The target is a plasmid stabilization protein from Betaproteobacteria. Its binding site combines a helical patch, rich in aromatic and aliphatic side chains, with neighboring loops and strands.

Target sequence: MRVRFLEVARQEIAEAAEYYAAISPKLGQAFKWELRQMLRRVATMPTAWPPAGEGTRKCLMSRFPYLVIYAPLPDEVLVLTVGHQHRQPGYWRDRLAALKQ

The starting design is a 93-residue minibinder: SLNMSREELKELARKAAKDPKLHDKAMEVIKEAAKIPQEGLEPHRAVLYSLAEDYKKAKEKGDIEDAEEIALKGLINFFFYLEILEEMEKKNQ

Predicted complex (target, then binder):
């Protein structure tokens, strides 16, 4: 199944990867690799992770303090956010407007 | 503060991953480590603290399988956190 990203989610990924790469290139690579593996599993089994409300689901990263909120759509998985786990709950809900248009 | 070196912390994490009897001690050590300020690592510290608190709640409820799962997640995150600290120290040398 295809994985698509909101532009804001792409920016969040880039910012996180750059943060860890600044500590060491190995950590930046580890972040991107873990995210890629998680999204492969999401694309394979899009309904396997817990609901996060309004047709979305939440997937927690294993070693990094990040979560992914995504919407499983008929032909694709849409990633709404890649952000810190303890950020304000529901901060991404305004991004759901993209699903109605 | 903790009265343990980074190497002692890593060893505790390794031992606790193989011995559930060490989970109580390991989760308390993780919670105390999460209280020590580390600039730029607040999101990591928040996850460590939250896992240690969730472990305590699961134990209090008698949810033994949940508590063991939470402890293992805490140990994985803690070992990775210690590796990040080590990488930051190498960069400062």
């Amino acid at each position: 199944m295809r994985v698509r990203f909101l532009e804001v989610a792409r920016q969040e990924i880039a910012e996180a990867a750059e943060y860890y790469a600044a500590i060491s290139p190995k950590l930046g690579q580890a972040f991107k690799w873990e995210l890629r593996q998680m999204l492969r599993r999401v694309a394979t089994m899009p309904t396997a992770w817990p609901p996060a409300g309004e047709g979305t689901r939440k997937c927690l990263m294993s070693r990094f303090p990040y979560l992914v909120i995504y919407a499983p759509l008929p032909d694709e998985v849409l990633v709404l956010t890649v952000g810190h786990q303890h950020r304000q709950p529901g901060y991404w809900r305004d991004r759901l407007a993209a699903l109605k248009q | 503060s903790l009265n343990m070196s980074r190497e002692e912390l890593k060893e505790l994490a390794r031992k606790a991953a193989k011995d559930p009897k060490l989970h109580d001690k390991a989760m308390e050590v993780i919670k105390e480590a999460a209280k020590i300020p580390q600039e730029g690592l607040e999101p990591h510290r928040a996850v460590l603290y939250s896992l240690a608190e969730d472990y305590k709640k699961a134990k209090e409820k008698g949810d033994i399988e949940d508590a063991e799962e939470i402890a293992l997640k805490g140990l994985i995150n803690f070992f990775f956190y210690l590796e990040i600290l080590e990488e930051m120290e190498k960069k400062n040398q």

On the target, the site spans Y19 to A30, L60 to P65, and H84 to H86. The binder meets it mainly through helices 3 and 4. Every structure and outcome here is computed rather than measured, with binding judged from the interfaces of predicted complexes. Each design edits the best binder so far, called the parent sequence.

## Design 1: N77->R

The binder's N77, in helix 4, hydrogen bonds to the backbone of target S62. Carrying N77->R, the binder forms a predicted interaction far stronger than that of the parent sequence, and the edit is kept.

R77 rests against target S62 and hydrogen bonds to the backbone of M61, S62 and F64. Arginine's reach and branched donor group probably let it engage more of this loop than asparagine can. Elsewhere, binder V47 gains target H86, while binder I76 loses target R63.

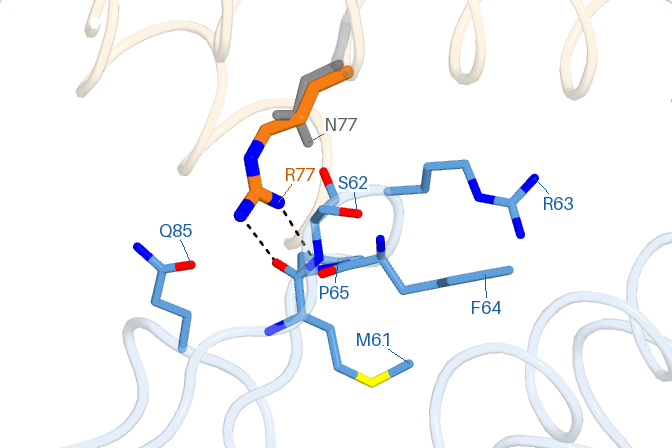
N77->R beside target M61, S62 and F64, with the old side chain gray, the new one orange and target residues blue. In every panel, a dashed line is a polar contact in that particular model; the discussion ignores those that don't recur across predictions.

## Design 2: V47->K

In helix 3, binder V47 sits against target P65, Q85 and H86. Carrying V47->K, the design is predicted to be a much weaker binder than the parent sequence.

K47 holds on to target Q85 alone, and binder R77 loses its bond to the target's F64 backbone. A flexible, charged chain likely makes a poor substitute for compact valine against the proline ring.

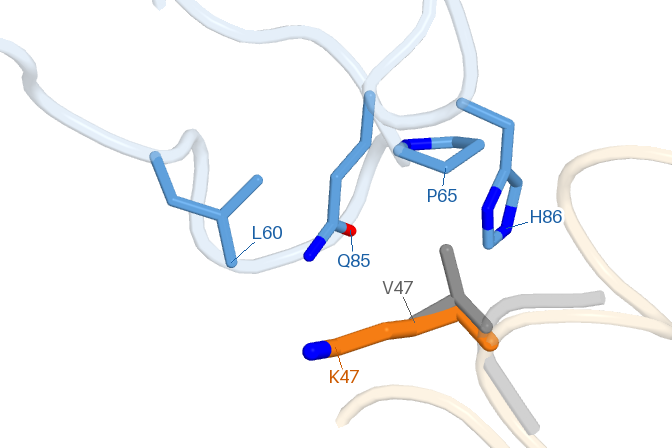
V47->K with target L60, P65, Q85 and H86.

## Design 3: P43->V

Binder P43, early in helix 3, touches target P65 and H84. P43->V yields a far looser binder in the prediction.

Valine reaches the same partners, while binder V47 loses target H86 and binder R77 gains a hydrogen bond to target Q85. These shifts hardly explain so large a drop. Proline's rigid ring may help shape the start of the helix.

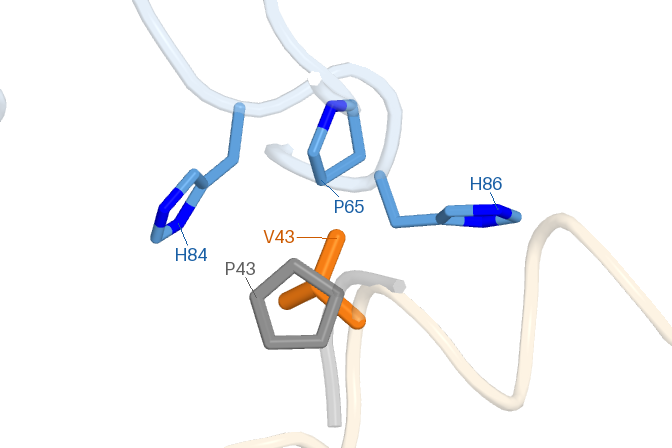
P43->V with target P65, H84 and H86.

## Design 4: G40->F

G40 lies in a binder loop and hydrogen bonds through its backbone to target Y19. The G40->F edit seems to hurt predicted binding.

That bond survives, but the ring finds no partner, and binder V47, R77 and E87 lose their links to target H86, F64 and S24, respectively. Replacing flexible glycine may strain the loop and shift how the binder sits.

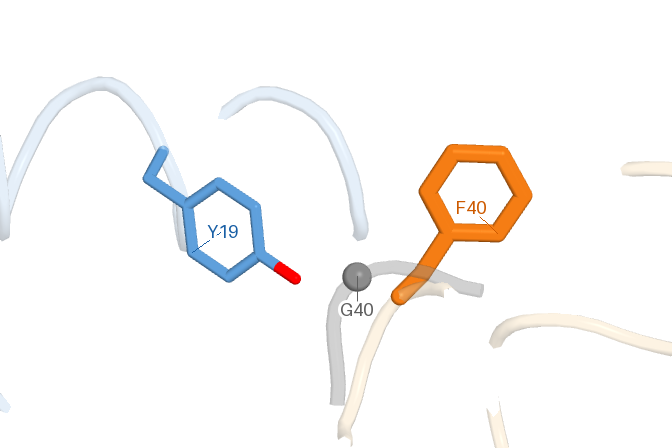
G40->F beside target Y19.

## Design 5: H44->G

Binder H44, in helix 3, hydrogen bonds to target Y20 and nestles against both Y20 and P65. With H44->G in place, modelled binding is far weaker than for the parent sequence.

The binder can no longer be placed reliably on the target, so its contacts cannot be read. Removing the side chain presumably costs the hydrogen bond and the ring packing together.

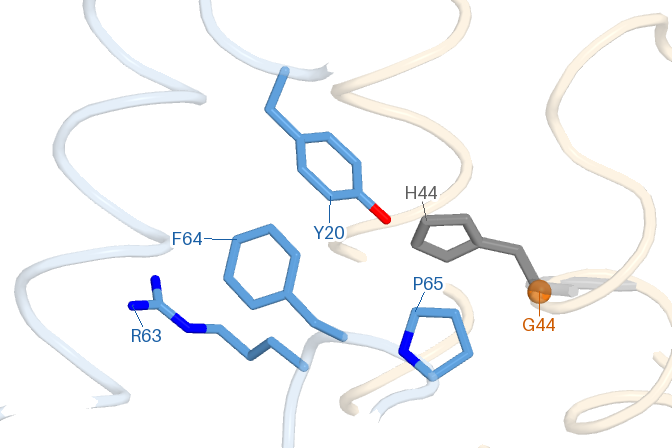
H44->G overlaid on the parent's pose, with target Y20, F64 and P65.

## Design 6: H44->V

Here valine replaces the same binder histidine beside target Y20 and P65. Carrying H44->V, the binder is expected to interact much more weakly than the parent sequence does.

The docking is again uncertain. Some nonpolar bulk is apparently not enough, perhaps because valine has neither a flat ring nor a side chain that can hydrogen bond.

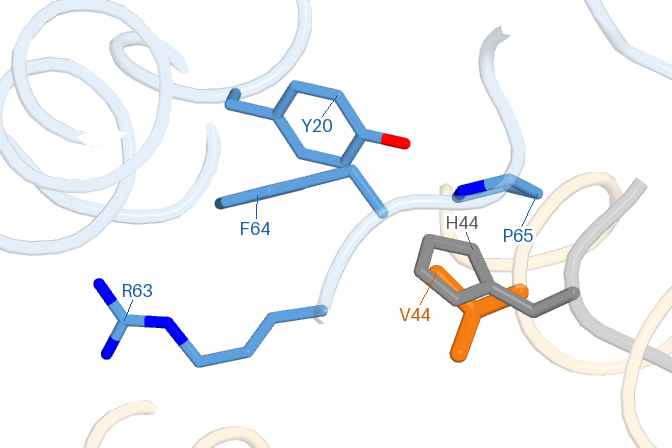
H44->V with target Y20, F64 and P65.

## Design 7: H44->W, F80->Y and I84->M

Alongside binder H44, the partner of target Y20 and P65, this design changes helix 4. There F80 contacts target L27, R63 and F64, and binder I84 contacts target L27. Carrying all three edits, the design is predicted to be a far weaker binder than the parent sequence.

No dependable arrangement of the complex emerges. Tryptophan may be too large for the histidine's place, but its effect cannot be separated from the others.

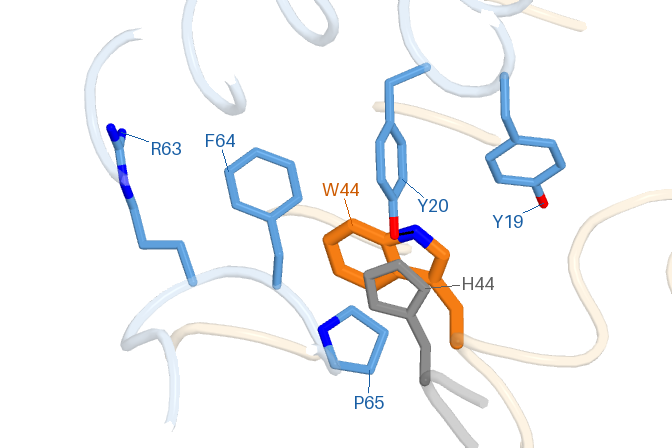
H44->W with target Y19, Y20, F64 and P65.

## Design 8: F80->M

Binder F80 lays its ring across target L27, R63 and F64. F80->M yields a tighter binder in the model, and joins R77 in the parent sequence.

M80 keeps target R63 and F64 but leaves L27. Binder H44 now reaches target F64, and binder I76 meets target S62 and R63, although binder R77 gives up its bond to the F64 backbone. Flexible methionine may let its neighbors settle closer while keeping the patch hydrophobic.

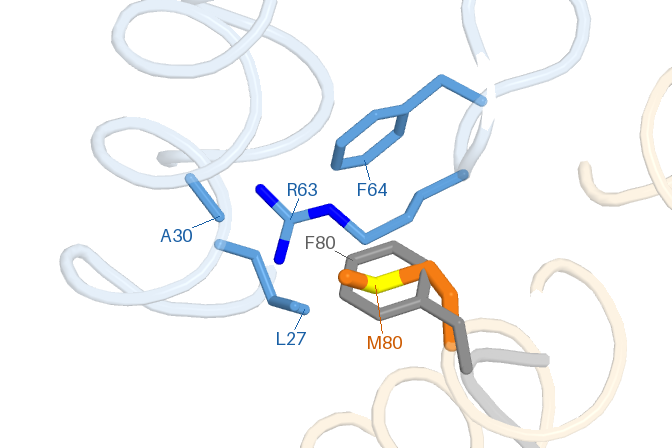
F80->M with target L27, A30, R63 and F64.

## Design 9: E39->Q

E39, in a binder loop, only grazes target Y19. The E39->Q edit seems to do nothing much to predicted binding, and is not kept.

Q39 has no lasting contact with the target. The negative charge probably matters little at this fringe of the interface.

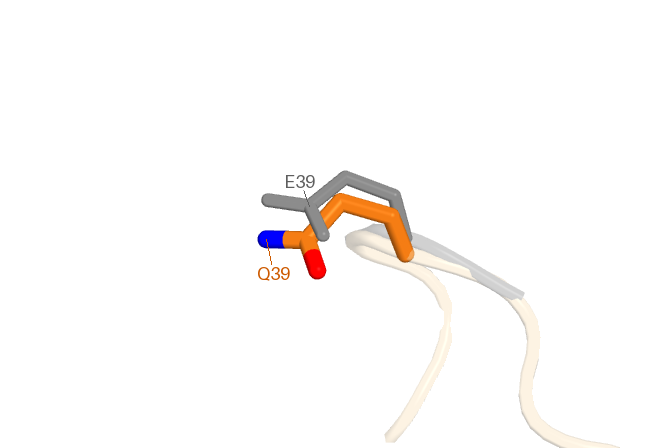
E39->Q, with no target residue near enough to draw.

## Design 10: E87->T

Binder E87, in helix 4, lies along target S24, K26 and L27 and forms a salt bridge with K26. With E87->T in place, computed binding is weaker than for the parent sequence.

T87 touches only target I23, whose backbone also gains a hydrogen bond from binder K91. That likely fails to repay the loss of glutamate's reach and its pairing with a positive charge.

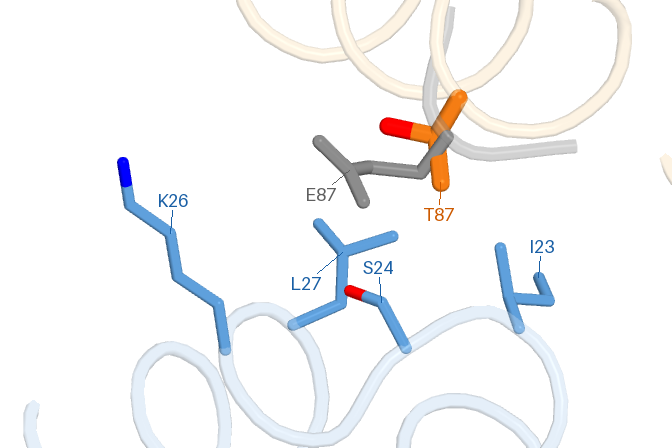
E87->T with target I23, S24, K26 and L27.

## Design 11: A46->P, I84->K and E87->A

Binder A46, in helix 3, touches target H86. In helix 4, binder I84 meets target L27, and binder E87 pairs with target K26. Carrying these edits, the binder forms a far weaker predicted interaction than the parent sequence.

Its position on the target is unresolved, and any of the edits could be responsible. Proline can disrupt a helix, lysine brings charge to a hydrophobic contact, and alanine cannot form the salt bridge.

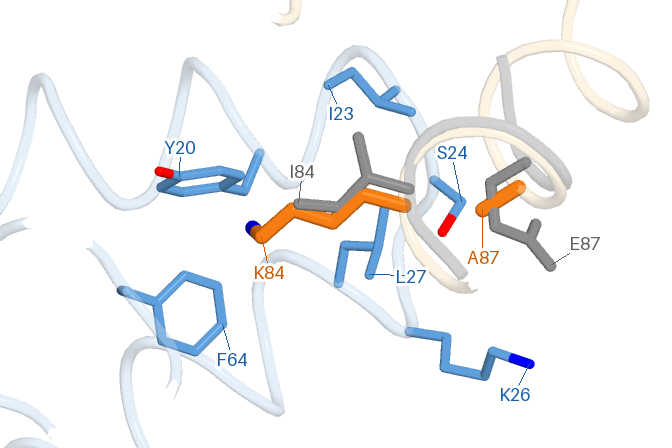
E87->A and I84->K overlaid on the parent's pose, with target Y20, K26 and L27.

## Design 12: P43->M

Binder P43 still rests on target P65 and H84. Carrying P43->M, the design is expected to be a weaker binder than the parent sequence.

M43 keeps both partners and adds target H86. Meanwhile, binder R77 trades its bond to the target's S62 backbone and its contact with R63 for hydrogen bonds to the F64 backbone and Q85. As with valine, the cost may lie in losing proline's shape, which extra reach does not replace.

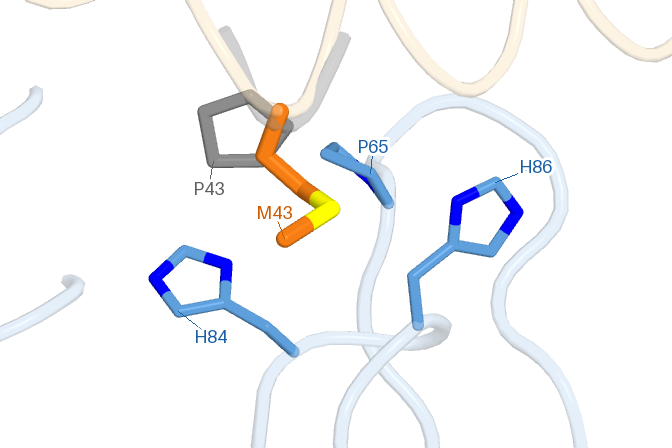
P43->M with target P65, H84 and H86.

## Design 13: K91->F

Near the end of helix 4, binder K91 hydrogen bonds to the backbone of target A22. K91->F yields a much looser binder in the prediction.

The model offers no trustworthy placement. Target A22 lies near the end of a helix, where exposed carbonyls suit a positively charged donor, so phenylalanine probably removes a useful polar anchor.

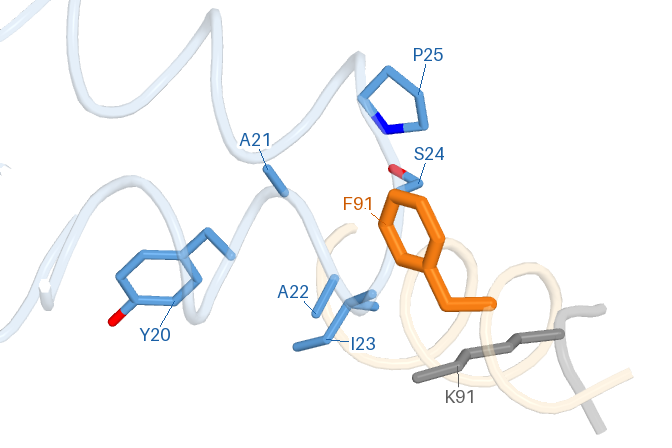
K91->F overlaid on the parent's pose, with target A22, I23 and S24.

## Design 14: A46->D, R77->K and M80->Q

Binder A46 touches target H86, binder R77 bonds to the backbone of target M61 and S62, and binder M80 leans on target R63 and F64. Together, the three edits seem to hurt predicted binding severely.

The complex is too uncertain to inspect, and no edit can be singled out. Lysine offers fewer hydrogen bond donors than arginine, while aspartate and glutamine make nonpolar contact positions polar, so each may contribute.

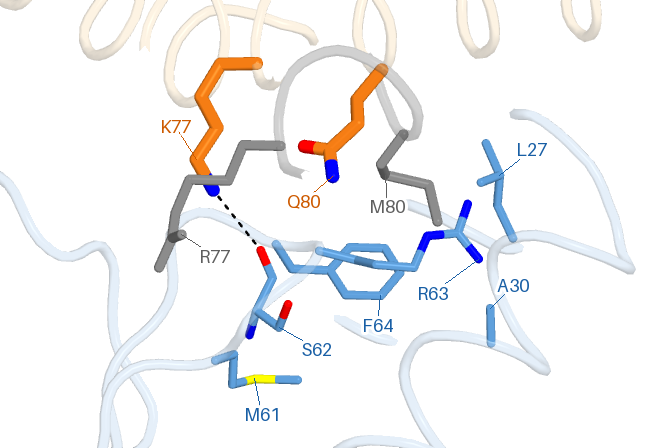
R77->K and M80->Q with target M61, S62, R63 and F64.

## Design 15: K25->E, P43->V and M88->E

Binder K25, in helix 2, has no stable target partner. Binder P43 meets target P65 and H84, and binder M88, in helix 4, touches target I23. With these edits in place, modelled binding is far weaker than for the parent sequence.

No clear binding mode is found. P43->V was already costly alone, making it a likely contributor. A charge beside the target's hydrophobic I23 may add to the damage.

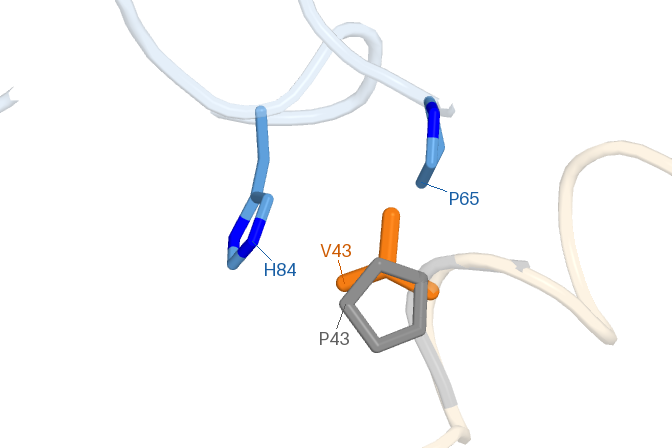
P43->V overlaid on the parent's pose, with target P65 and H84.

## Design 16: A33->F, A46->L and D54->N

Binder A33, in helix 2, and D54, in helix 3, make no consistent target contact, while binder A46 touches target H86. Applied together, the edits yield a tighter predicted binder, and all three enter the parent sequence.

L46 stays on target H86, and binder F33 and N54 remain unengaged. Binder P43 gains target H86, and binder I84 gains target Y20. Leucine may fill the space by the histidine better, but the other edits could act through the binder's fold, so the credit belongs to the set.

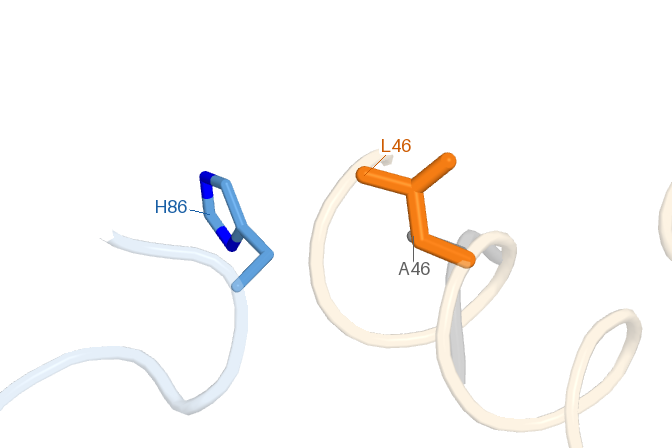
A46->L beside target H86.

## Design 17: P43->K

Binder P43 now contacts target P65, H84 and H86. The P43->K edit seems to hurt greatly in the prediction.

K43 retains only target H84. Binder H44, R77 and I84 lose packing against target F64, S62 and Y20, respectively, and new contacts with target Y19, Q85 and H86 apparently do not compensate. A compact, rigid ring again looks like the better fit.

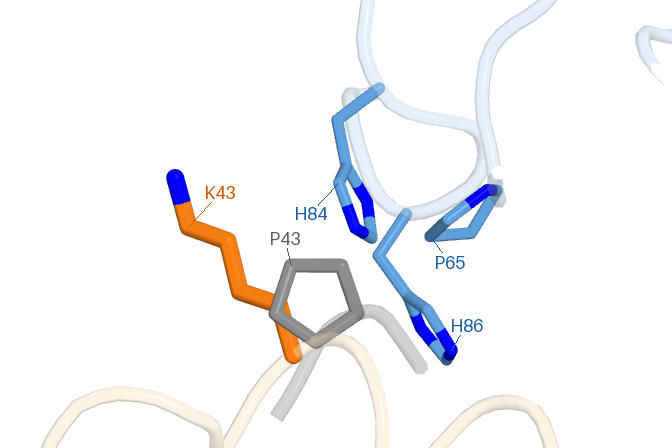
P43->K with target P65, H84 and H86.

## Design 18: E39->R

The binder's loop residue E39 has no persistent target contact at this stage, and arginine reverses its charge. Carrying E39->R, the binder forms a predicted interaction that roughly matches that of the parent sequence, which stays unchanged.

R39 finds no regular partner either. Negative, neutral and positive side chains fare alike here, suggesting that the position contributes little.

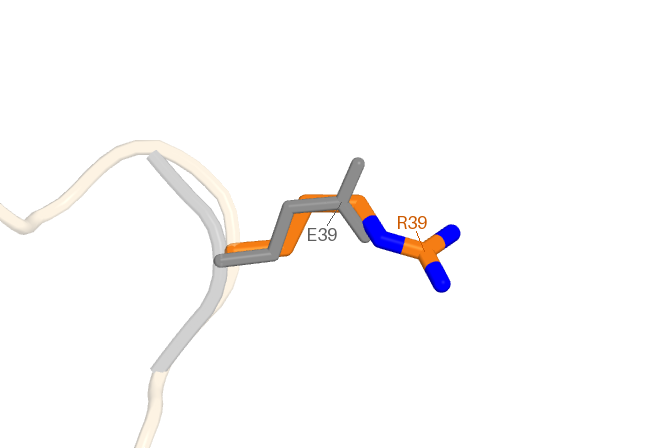
E39->R, with no target residue close enough to show.

## What the target wants

The best design overall is design 16, which carries N77->R, F80->M, A33->F, A46->L and D54->N. It is predicted to bind far better than the start, with a confidently modelled interface.

Final sequence: SLNMSREELKELARKAAKDPKLHDKAMEVIKEFAKIPQEGLEPHRLVLYSLAENYKKAKEKGDIEDAEEIALKGLIRFFMYLEILEEMEKKNQ

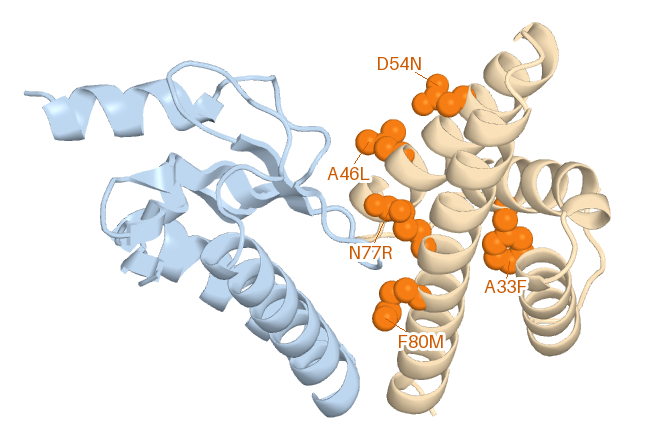
The whole final complex, with the target pale blue, the binder pale orange and side chains that differ from the start as orange spheres.

On binder helix 4, the predictions favor arginine at 77 to hydrogen bond with the backbone of target M61 and S62, and flexible, hydrophobic methionine at 80 against target R63 and F64. Farther along, they favor glutamate at 87 for target K26, which also pairs with binder E83 in the final model, and lysine at 91 for the target's A22 backbone. Binder I84 and M88 supply nonpolar cover for target Y20, L27 and I23, though neither is tested alone.

Around binder helix 3, the predictions favor keeping glycine at 40, proline at 43, histidine at 44 to bond with target Y20, and a compact hydrophobic residue at 47 beside target P65. Leucine at binder position 46 fits against target H86, with support only from a combined edit.

The edits to avoid, by these predictions, are replacing binder P43 or H44, adding bulk at 40, putting lysine at 47, and stripping the charged groups from 87 or 91. Binder position 39 appears free to vary in charge.